Nanobody mutations at a helix-and-strand site of a DUF503 protein

The site examined on this DUF503 domain-containing protein from Spartinivicinus mixes charged and aliphatic side chains along a helix and a neighboring strand. A binder must cover the nonpolar surface while compensating the charged groups for the water they lose. All structures were modelled, and each effect on binding was judged from a computed assessment of the interface rather than measured.

Target sequence: MVIQLLTLFFHLPGCRSLKEKRSRLGGLKDKFGRVTNVAITESDFHDLHQQAEWSVIIMAKDQSTVDRIIAQLELTIDQLDVLLIKITRERL

Starting nanobody (VHH) sequence: QVQLQESGGGLVQAGGSLRLSCAASGSKASRYPMGWYRQAPGKEREFVAGISRDGSTKYADSVKGRFTISRDNAKNTVYLQMNSLKPEDTAVYYCAVFSTFLSLETAIKLGLALYWGQGTQVTVSS

Structure prediction before any mutation:
């Protein structure tokens, strides 16, 4: 059993409201929020328009399954109107 | 987003050479490691060669010494020079863009790419 925590740090250039922020980032929750072995939530900077921190926990039987989900996450992020500044990974 | 366009495939006699090109377009195209996979009829897609952002290269054992991967960052284009071609090199060759969240080694091992090209056929006759 592998459990990994990813922390994603975003900058949202030109974002002027919390509504716009949620719209730019909503694809993450839409894509991964219903996956039973993935938990995802905004974890900091809730009131800032141009910054976001999201936390993702992935639980799977092996590291290769976790890595496939990470690649899907990266592809989803690449399609969003945000800049990923930093990602950290921690095995729990 | 990244879009990939391969070119340079074709028919060649054994012992011959071909040069494949893969042009990447999109605002983020230069940020990714890139490479080539191939798939022969009835076989699984297999890694051929990869090149990281800094120019570091990796090759499958079956092509070492015969194939050379290179990158022109100004044109966002990756090349595969294929020399001393053999009939077993016959396959559809796919350009790929690899993850930056995973190591290149892990992405290659798992056959994971963020984006794939449409493929170009290489046929080596004996």
């Amino acid at each position: 059993m592998v459990i990994q925590l990813l922390t994603l740090f975003f900058h949202l250039p030109g974002c002027r409201s919390l509504k716009e922020k949620r719209s730019r980032l909503g694809g993450l929750k839409d894509k991964f929020g219903r996956v039973t072995n993935v938990a995802i939530t905004e974890s900091d900077f809730h009131d800032l328009h141009q910054q976001a921190e999201w936390s993702v926990i992935i639980m799977a039987k092996d590291q290769s399954t976790v890595d496939r989900i990470i690649a899907q996450l990266e592809l989803t992020i690449d399609q969003l109107d945000v800049l990923l500044i930093k990602i950290t990974r921690e095995r729990l | 987003q990244v879009q990939l366009q391969e070119s340079g495939g074709g028919l060649v006699q054994a012992g011959g050479s071909l040069r494949l090109s893969c042009a990447a377009s999109g605002s983020k195209a230069s940020r990714y490691p890139m490479g080539w996979y191939r798939q022969a009829p009835g076989k699984e897609r297999e890694f051929v060669a990869g090149i990281s952002r800094d120019g570091s290269t990796k090759y499958a054992d079956s092509v070492k010494g015969r194939f050379t991967i290179s990158r022109d960052n100004a044109k966002n284009t990756v090349y595969l020079q294929m020399n001393s071609l053999k009939p077993e090199d016959t396959a559809v060759y796919y350009c790929a863009v690899f993850s930056t969240f995973l190591s290149l080694e892990t992405a290659i091992k798992l056959g994971l790419a963020l984006y794939w090209g449409q493929g170009t056929q290489v046929t080596v006759s004996s």

Numbering runs sequentially along each chain and follows no antibody scheme. In the starting design, which served as the first lead, CDR3 made most of the contacts. Binder S99 and T100 hydrogen-bonded to target E74, and binder F101 lay against target I70, E74, I77, L84 and I87. Binder L102, T106, L110, L112, L114 and Y115 lined the target helix, while Y115 and the CDR1 residue Y32 hydrogen-bonded to target D78.

Trial 1 introduced Y115L, and predicted affinity was far lower. The tyrosine had rested on target L75 and bonded to target D78, a bond that leucine cannot make. The variant could not be placed reliably on the target.

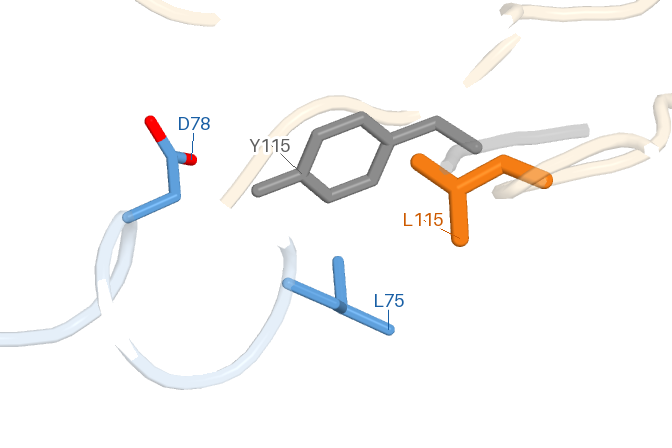
Y115L near target L75 and D78, with the old side chain gray, the new one orange and target residues blue. The close-ups each come from a single predicted structure, whose polar contacts are dashed; only those that persist from model to model count as bonds in the text.

Trial 2, T100A/L110A/L114R, came out far behind in the prediction, with no dependable binding geometry. It removed a hydroxyl bonded to target E74, shortened a leucine touching target S64 and D67, and put a charge where leucine had met target E74 and L75. The individual effects could not be separated.

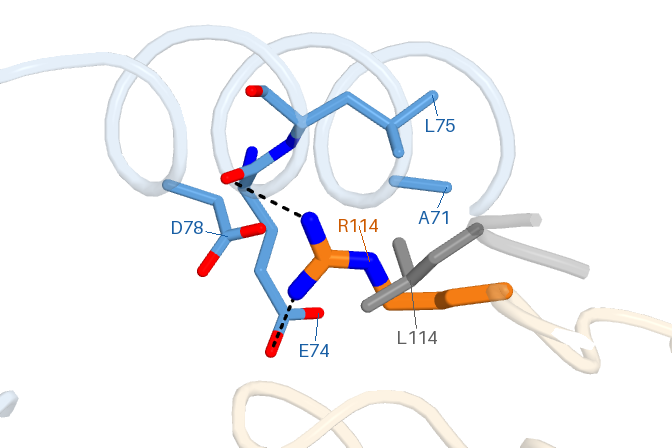
L114R beside target A71, E74, L75 and D78.

With Y32K/T100S/A113P in trial 3, predicted affinity increased. Binder K32 replaced the tyrosine's hydrogen bond with salt bridges to target E74 and D78. Binder S100 preserved the bonds to target E74, position 113 still made no stable contact, and binder K28 newly engaged target I77 and D78. Charge pairing plausibly helped, although it was not tested alone. This variant became the current lead.

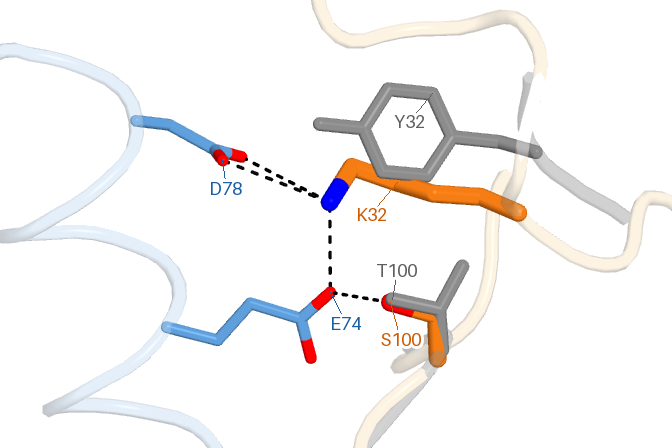
Y32K and T100S with target E74 and D78.

Trial 4 combined L102H/T106S/Y115F, and predicted affinity decreased sharply. Binder H102 kept the leucine's contacts and added a hydrogen bond to target D67, but S106 no longer touched that aspartate. Binder F115 stayed on target L75 but lacked the hydroxyl for target D78. These losses may have outweighed the new bond.

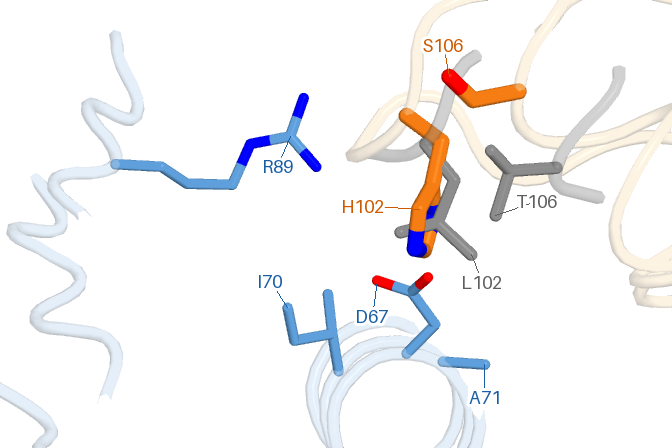
L102H and T106S near target D67, I70, A71 and R89.

In trial 5, K28N/L102M/L110G/Y115D gave much lower predicted affinity. Binder N28 traded the lysine's hydrogen bonds for others, to target D78 and the L84 backbone. Binder M102 lost target I70, while G110 and D115 made no lasting contact. Reduced packing and an added acid near target D78 were both possible causes.

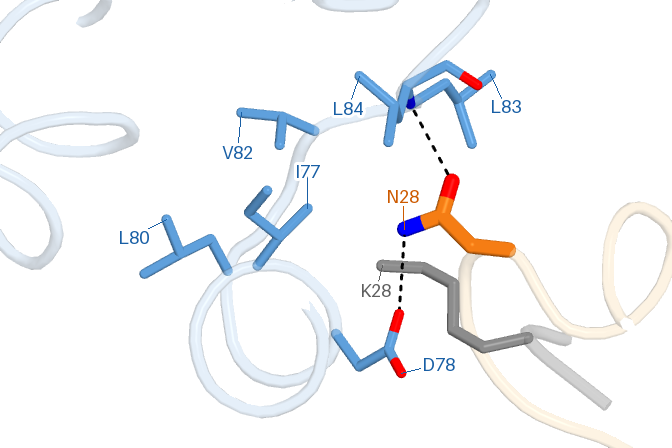
K28N alongside target I77, D78, L80 and L84.

F101H/L110I/Y115K, in trial 6, fell far behind the current lead in the prediction. It made the ring facing target I70, I77, L84 and I87 more polar, altered the branching beside target D67 and R68, and removed the tyrosine bonded to target D78. The modelled complex was too uncertain to show new contacts.

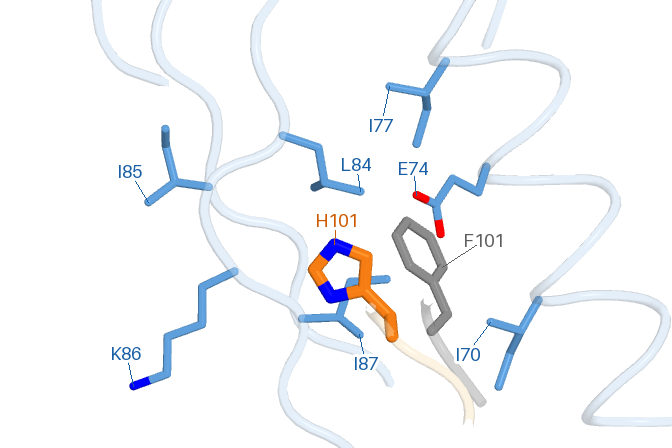
F101H among target I70, E74, I77, L84 and I87.

Trial 7 tested T106P alone, and predicted affinity decreased. Threonine had sat against target D67, which proline only grazed. Proline also restricts the backbone and removes its amide hydrogen, which may have disturbed this part of CDR3.

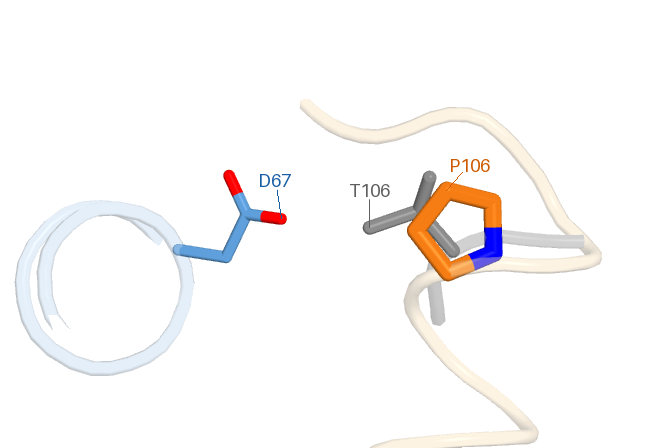
T106P next to target D67.

For S99N/S100T/L110S in trial 8, predicted affinity was far lower, and no reliable arrangement emerged. Both serines had bonded to target E74, and the leucine had covered target D67 and R68. Because the starting design accommodated T100, the other two mutations were the likelier causes.

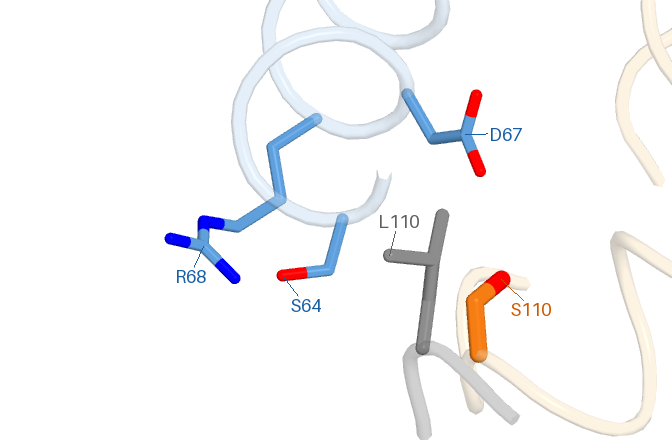
L110S near target S64, D67 and R68.

Trial 9 isolated F101H, which came out behind in the prediction. Histidine kept target E74, L84 and I87 and reached K86, but lost target I70 and I77, along with the binder backbone's bonds to target E74 and R89. A smaller, polar ring apparently suited this largely aliphatic patch less well.

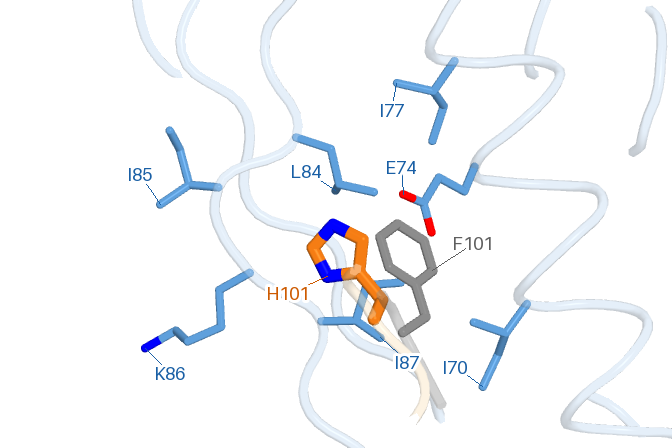
F101H with target I70, E74, I77, L84, K86 and I87.

Trial 10, S100G/F101L/L102N/T106V, lowered predicted affinity. Binder G100 retained only its backbone bond to target E74, and binder L101 no longer reached target I77. Binder N102 exchanged packing on target I70 for hydrogen bonds to target D67 and R89, while binder V106 still touched D67. The new polar contacts seemingly did not repay the losses.

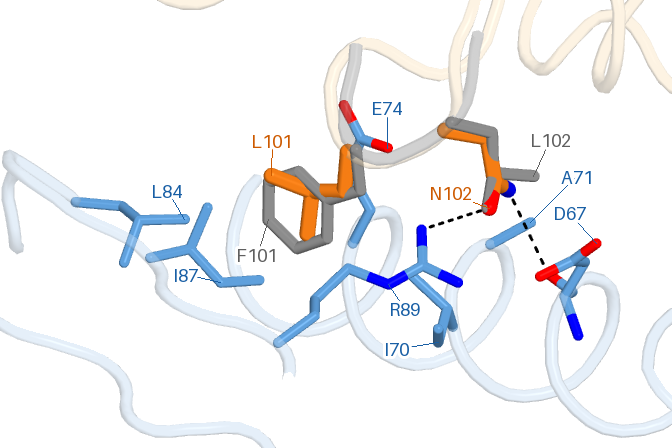
F101L and L102N among target D67, I70, E74, L84, I87 and R89.

After K32Y/S100N/Y115H in trial 11, predicted affinity decreased steeply, and the binder's placement was uncertain. All three original side chains had bonded to target E74, D78 or both, so disruption around these acids, including loss of the lysine's charge, was a reasonable explanation.

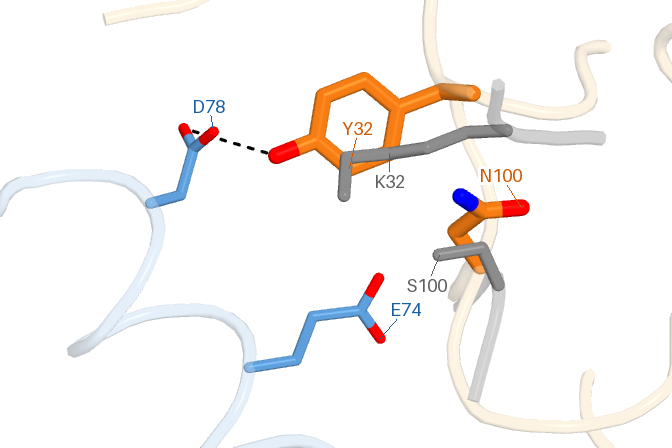
K32Y and S100N beside target E74 and D78.

Trial 12 made the conservative mutation L114I, and predicted affinity was lower. Leucine had spanned target A71, E74 and L75, whereas isoleucine touched only E74. Binder L110 also lost target R68. Branching closer to the backbone probably fitted the helix surface less well.

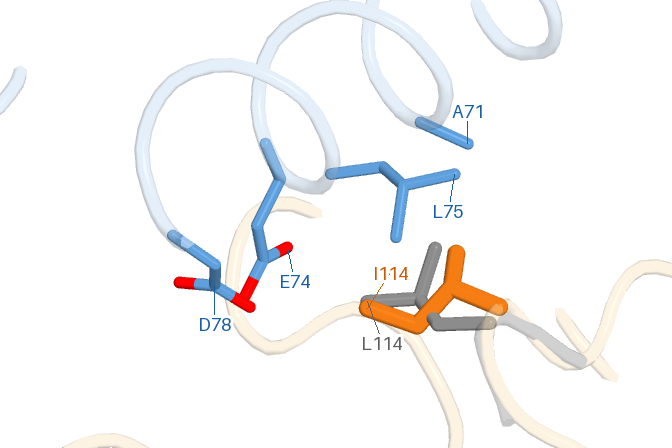
L114I with target A71, E74, L75 and D78.

S99P, in trial 13, came out ahead in the prediction. Serine's hydrogen bond to target E74 disappeared, and proline only brushed target A71 and E74, so the contacts did not explain the gain. Proline may have stiffened CDR3 in a suitable shape. The mutation was carried into the current lead.

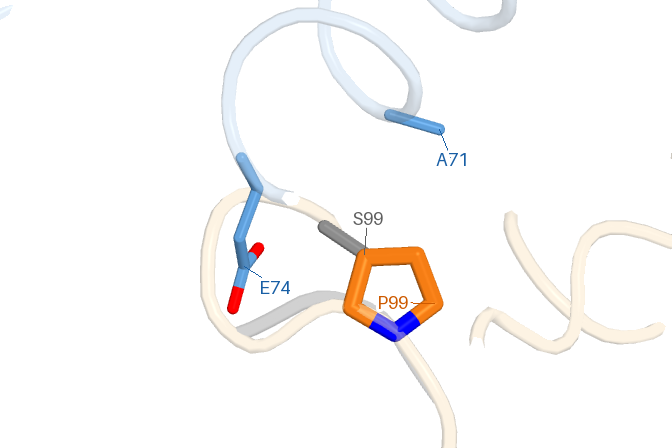
S99P near target A71 and E74.

Trial 14 repeated Y115L on this background, and predicted affinity was again much lower. Leucine maintained neither the packing on target L75 nor the hydrogen bond to target D78, suggesting that hydrophobicity alone was insufficient here.

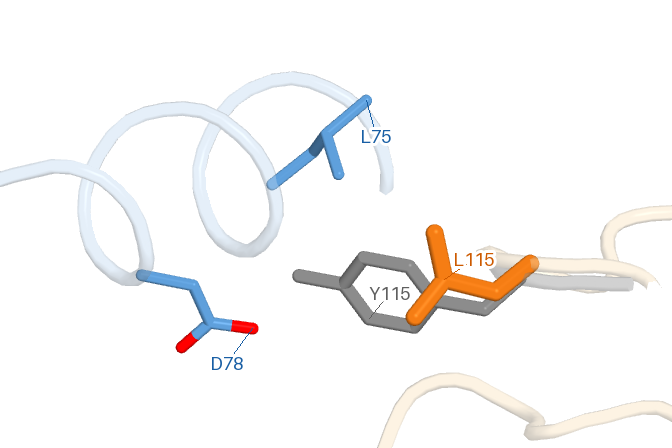
Y115L beside target L75 and D78.

In trial 15, K28R left predicted affinity essentially unchanged. Like lysine, arginine lay against target D78 and bonded to the target backbone at D78, L80 and V82, although it missed I77. The two long, basic side chains appeared interchangeable, and the current lead kept lysine.

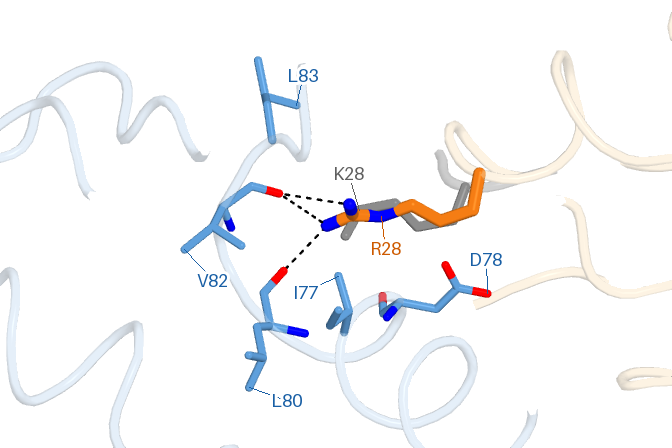
K28R alongside target I77, D78, L80 and V82.

Trial 16 introduced K28R/A29V/R31I/R53V, and predicted affinity was higher. In place of the lysine's bonds to the target backbone, R28 formed a salt bridge with target D78 and touched target L84. Binder S27 newly packed against target D78 and bonded to its backbone. Binder positions 29 and 31 in CDR1 and 53 in CDR2 had no stable contact before or after. Since K28R alone had been neutral, one or more of the other mutations probably helped indirectly, perhaps by repositioning CDR1. All four entered the current lead.

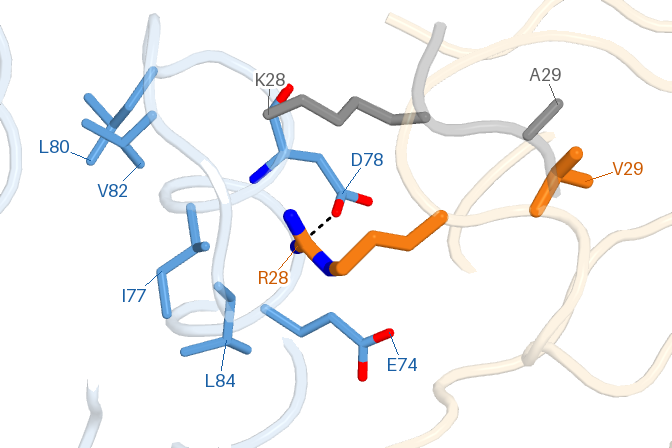
K28R and A29V with target E74, I77, D78 and L84.

Trial 17, F101W/L110W/L114R, finished far behind in the prediction and yielded no trustworthy complex. The tryptophans may have crowded the patch around target I70 and I87 and the helix near target S64 and D67. Arginine also replaced a leucine that had fitted against target A71, E74 and L75.

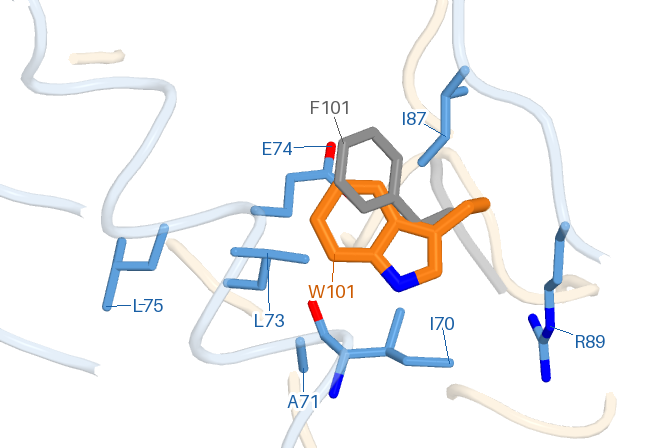
F101W superimposed on the earlier design's pose, near target I70, E74, I87 and R89.

With S27Y/K32S/L110F/Y115H in trial 18, predicted affinity decreased greatly, and new contacts could not be assigned. The mutations removed the lysine bridging target E74 and D78, replaced two other partners of D78, and added bulk near target S64 and D67. Any of these could have contributed.

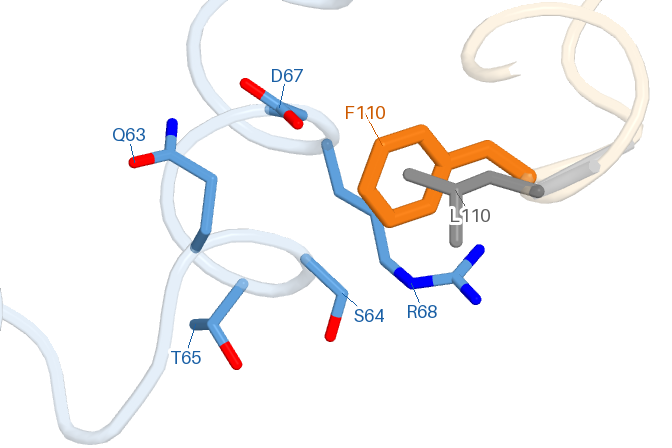
L110F superimposed on the earlier design's pose, near target S64, D67 and R68.

The best design overall came from trial 16 and carried K28R/A29V/R31I/Y32K/R53V/S99P/T100S/A113P. Its predicted affinity was far higher than that of the starting design, and its interface was modelled with confidence.

Final sequence: QVQLQESGGGLVQAGGSLRLSCAASGSRVSIKPMGWYRQAPGKEREFVAGISVDGSTKYADSVKGRFTISRDNAKNTVYLQMNSLKPEDTAVYYCAVFPSFLSLETAIKLGLPLYWGQGTQVTVSS

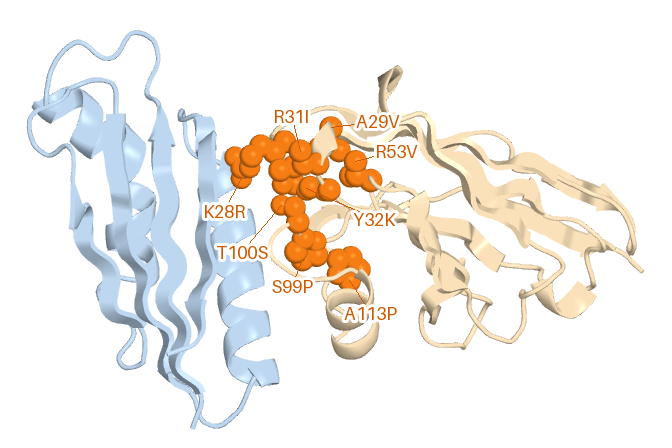
The final complex, with the target pale blue, the binder pale orange and side chains that differ from the start shown as orange spheres.

Overall, the predictions favored positive charges and hydrogen-bond donors around target E74 and D78, supplied by binder K32, a basic residue at 28 and the small residues S27 and S100, although most of this evidence came from combined mutations. Single mutations supported binder F101 on the aliphatic patch between helix and strand, L114 across target A71 to L75, T106 against target D67, and Y115, whose ring met target L75 and whose hydroxyl reached D78. They also favored binder P99, despite its minimal contact. The predictions argued against a polar ring at binder position 101, proline at 106, isoleucine at 114 and leucine at 115. Every variant that replaced binder Y115 or L110 had far lower predicted affinity, so both appeared worth keeping, though L110 was never changed alone.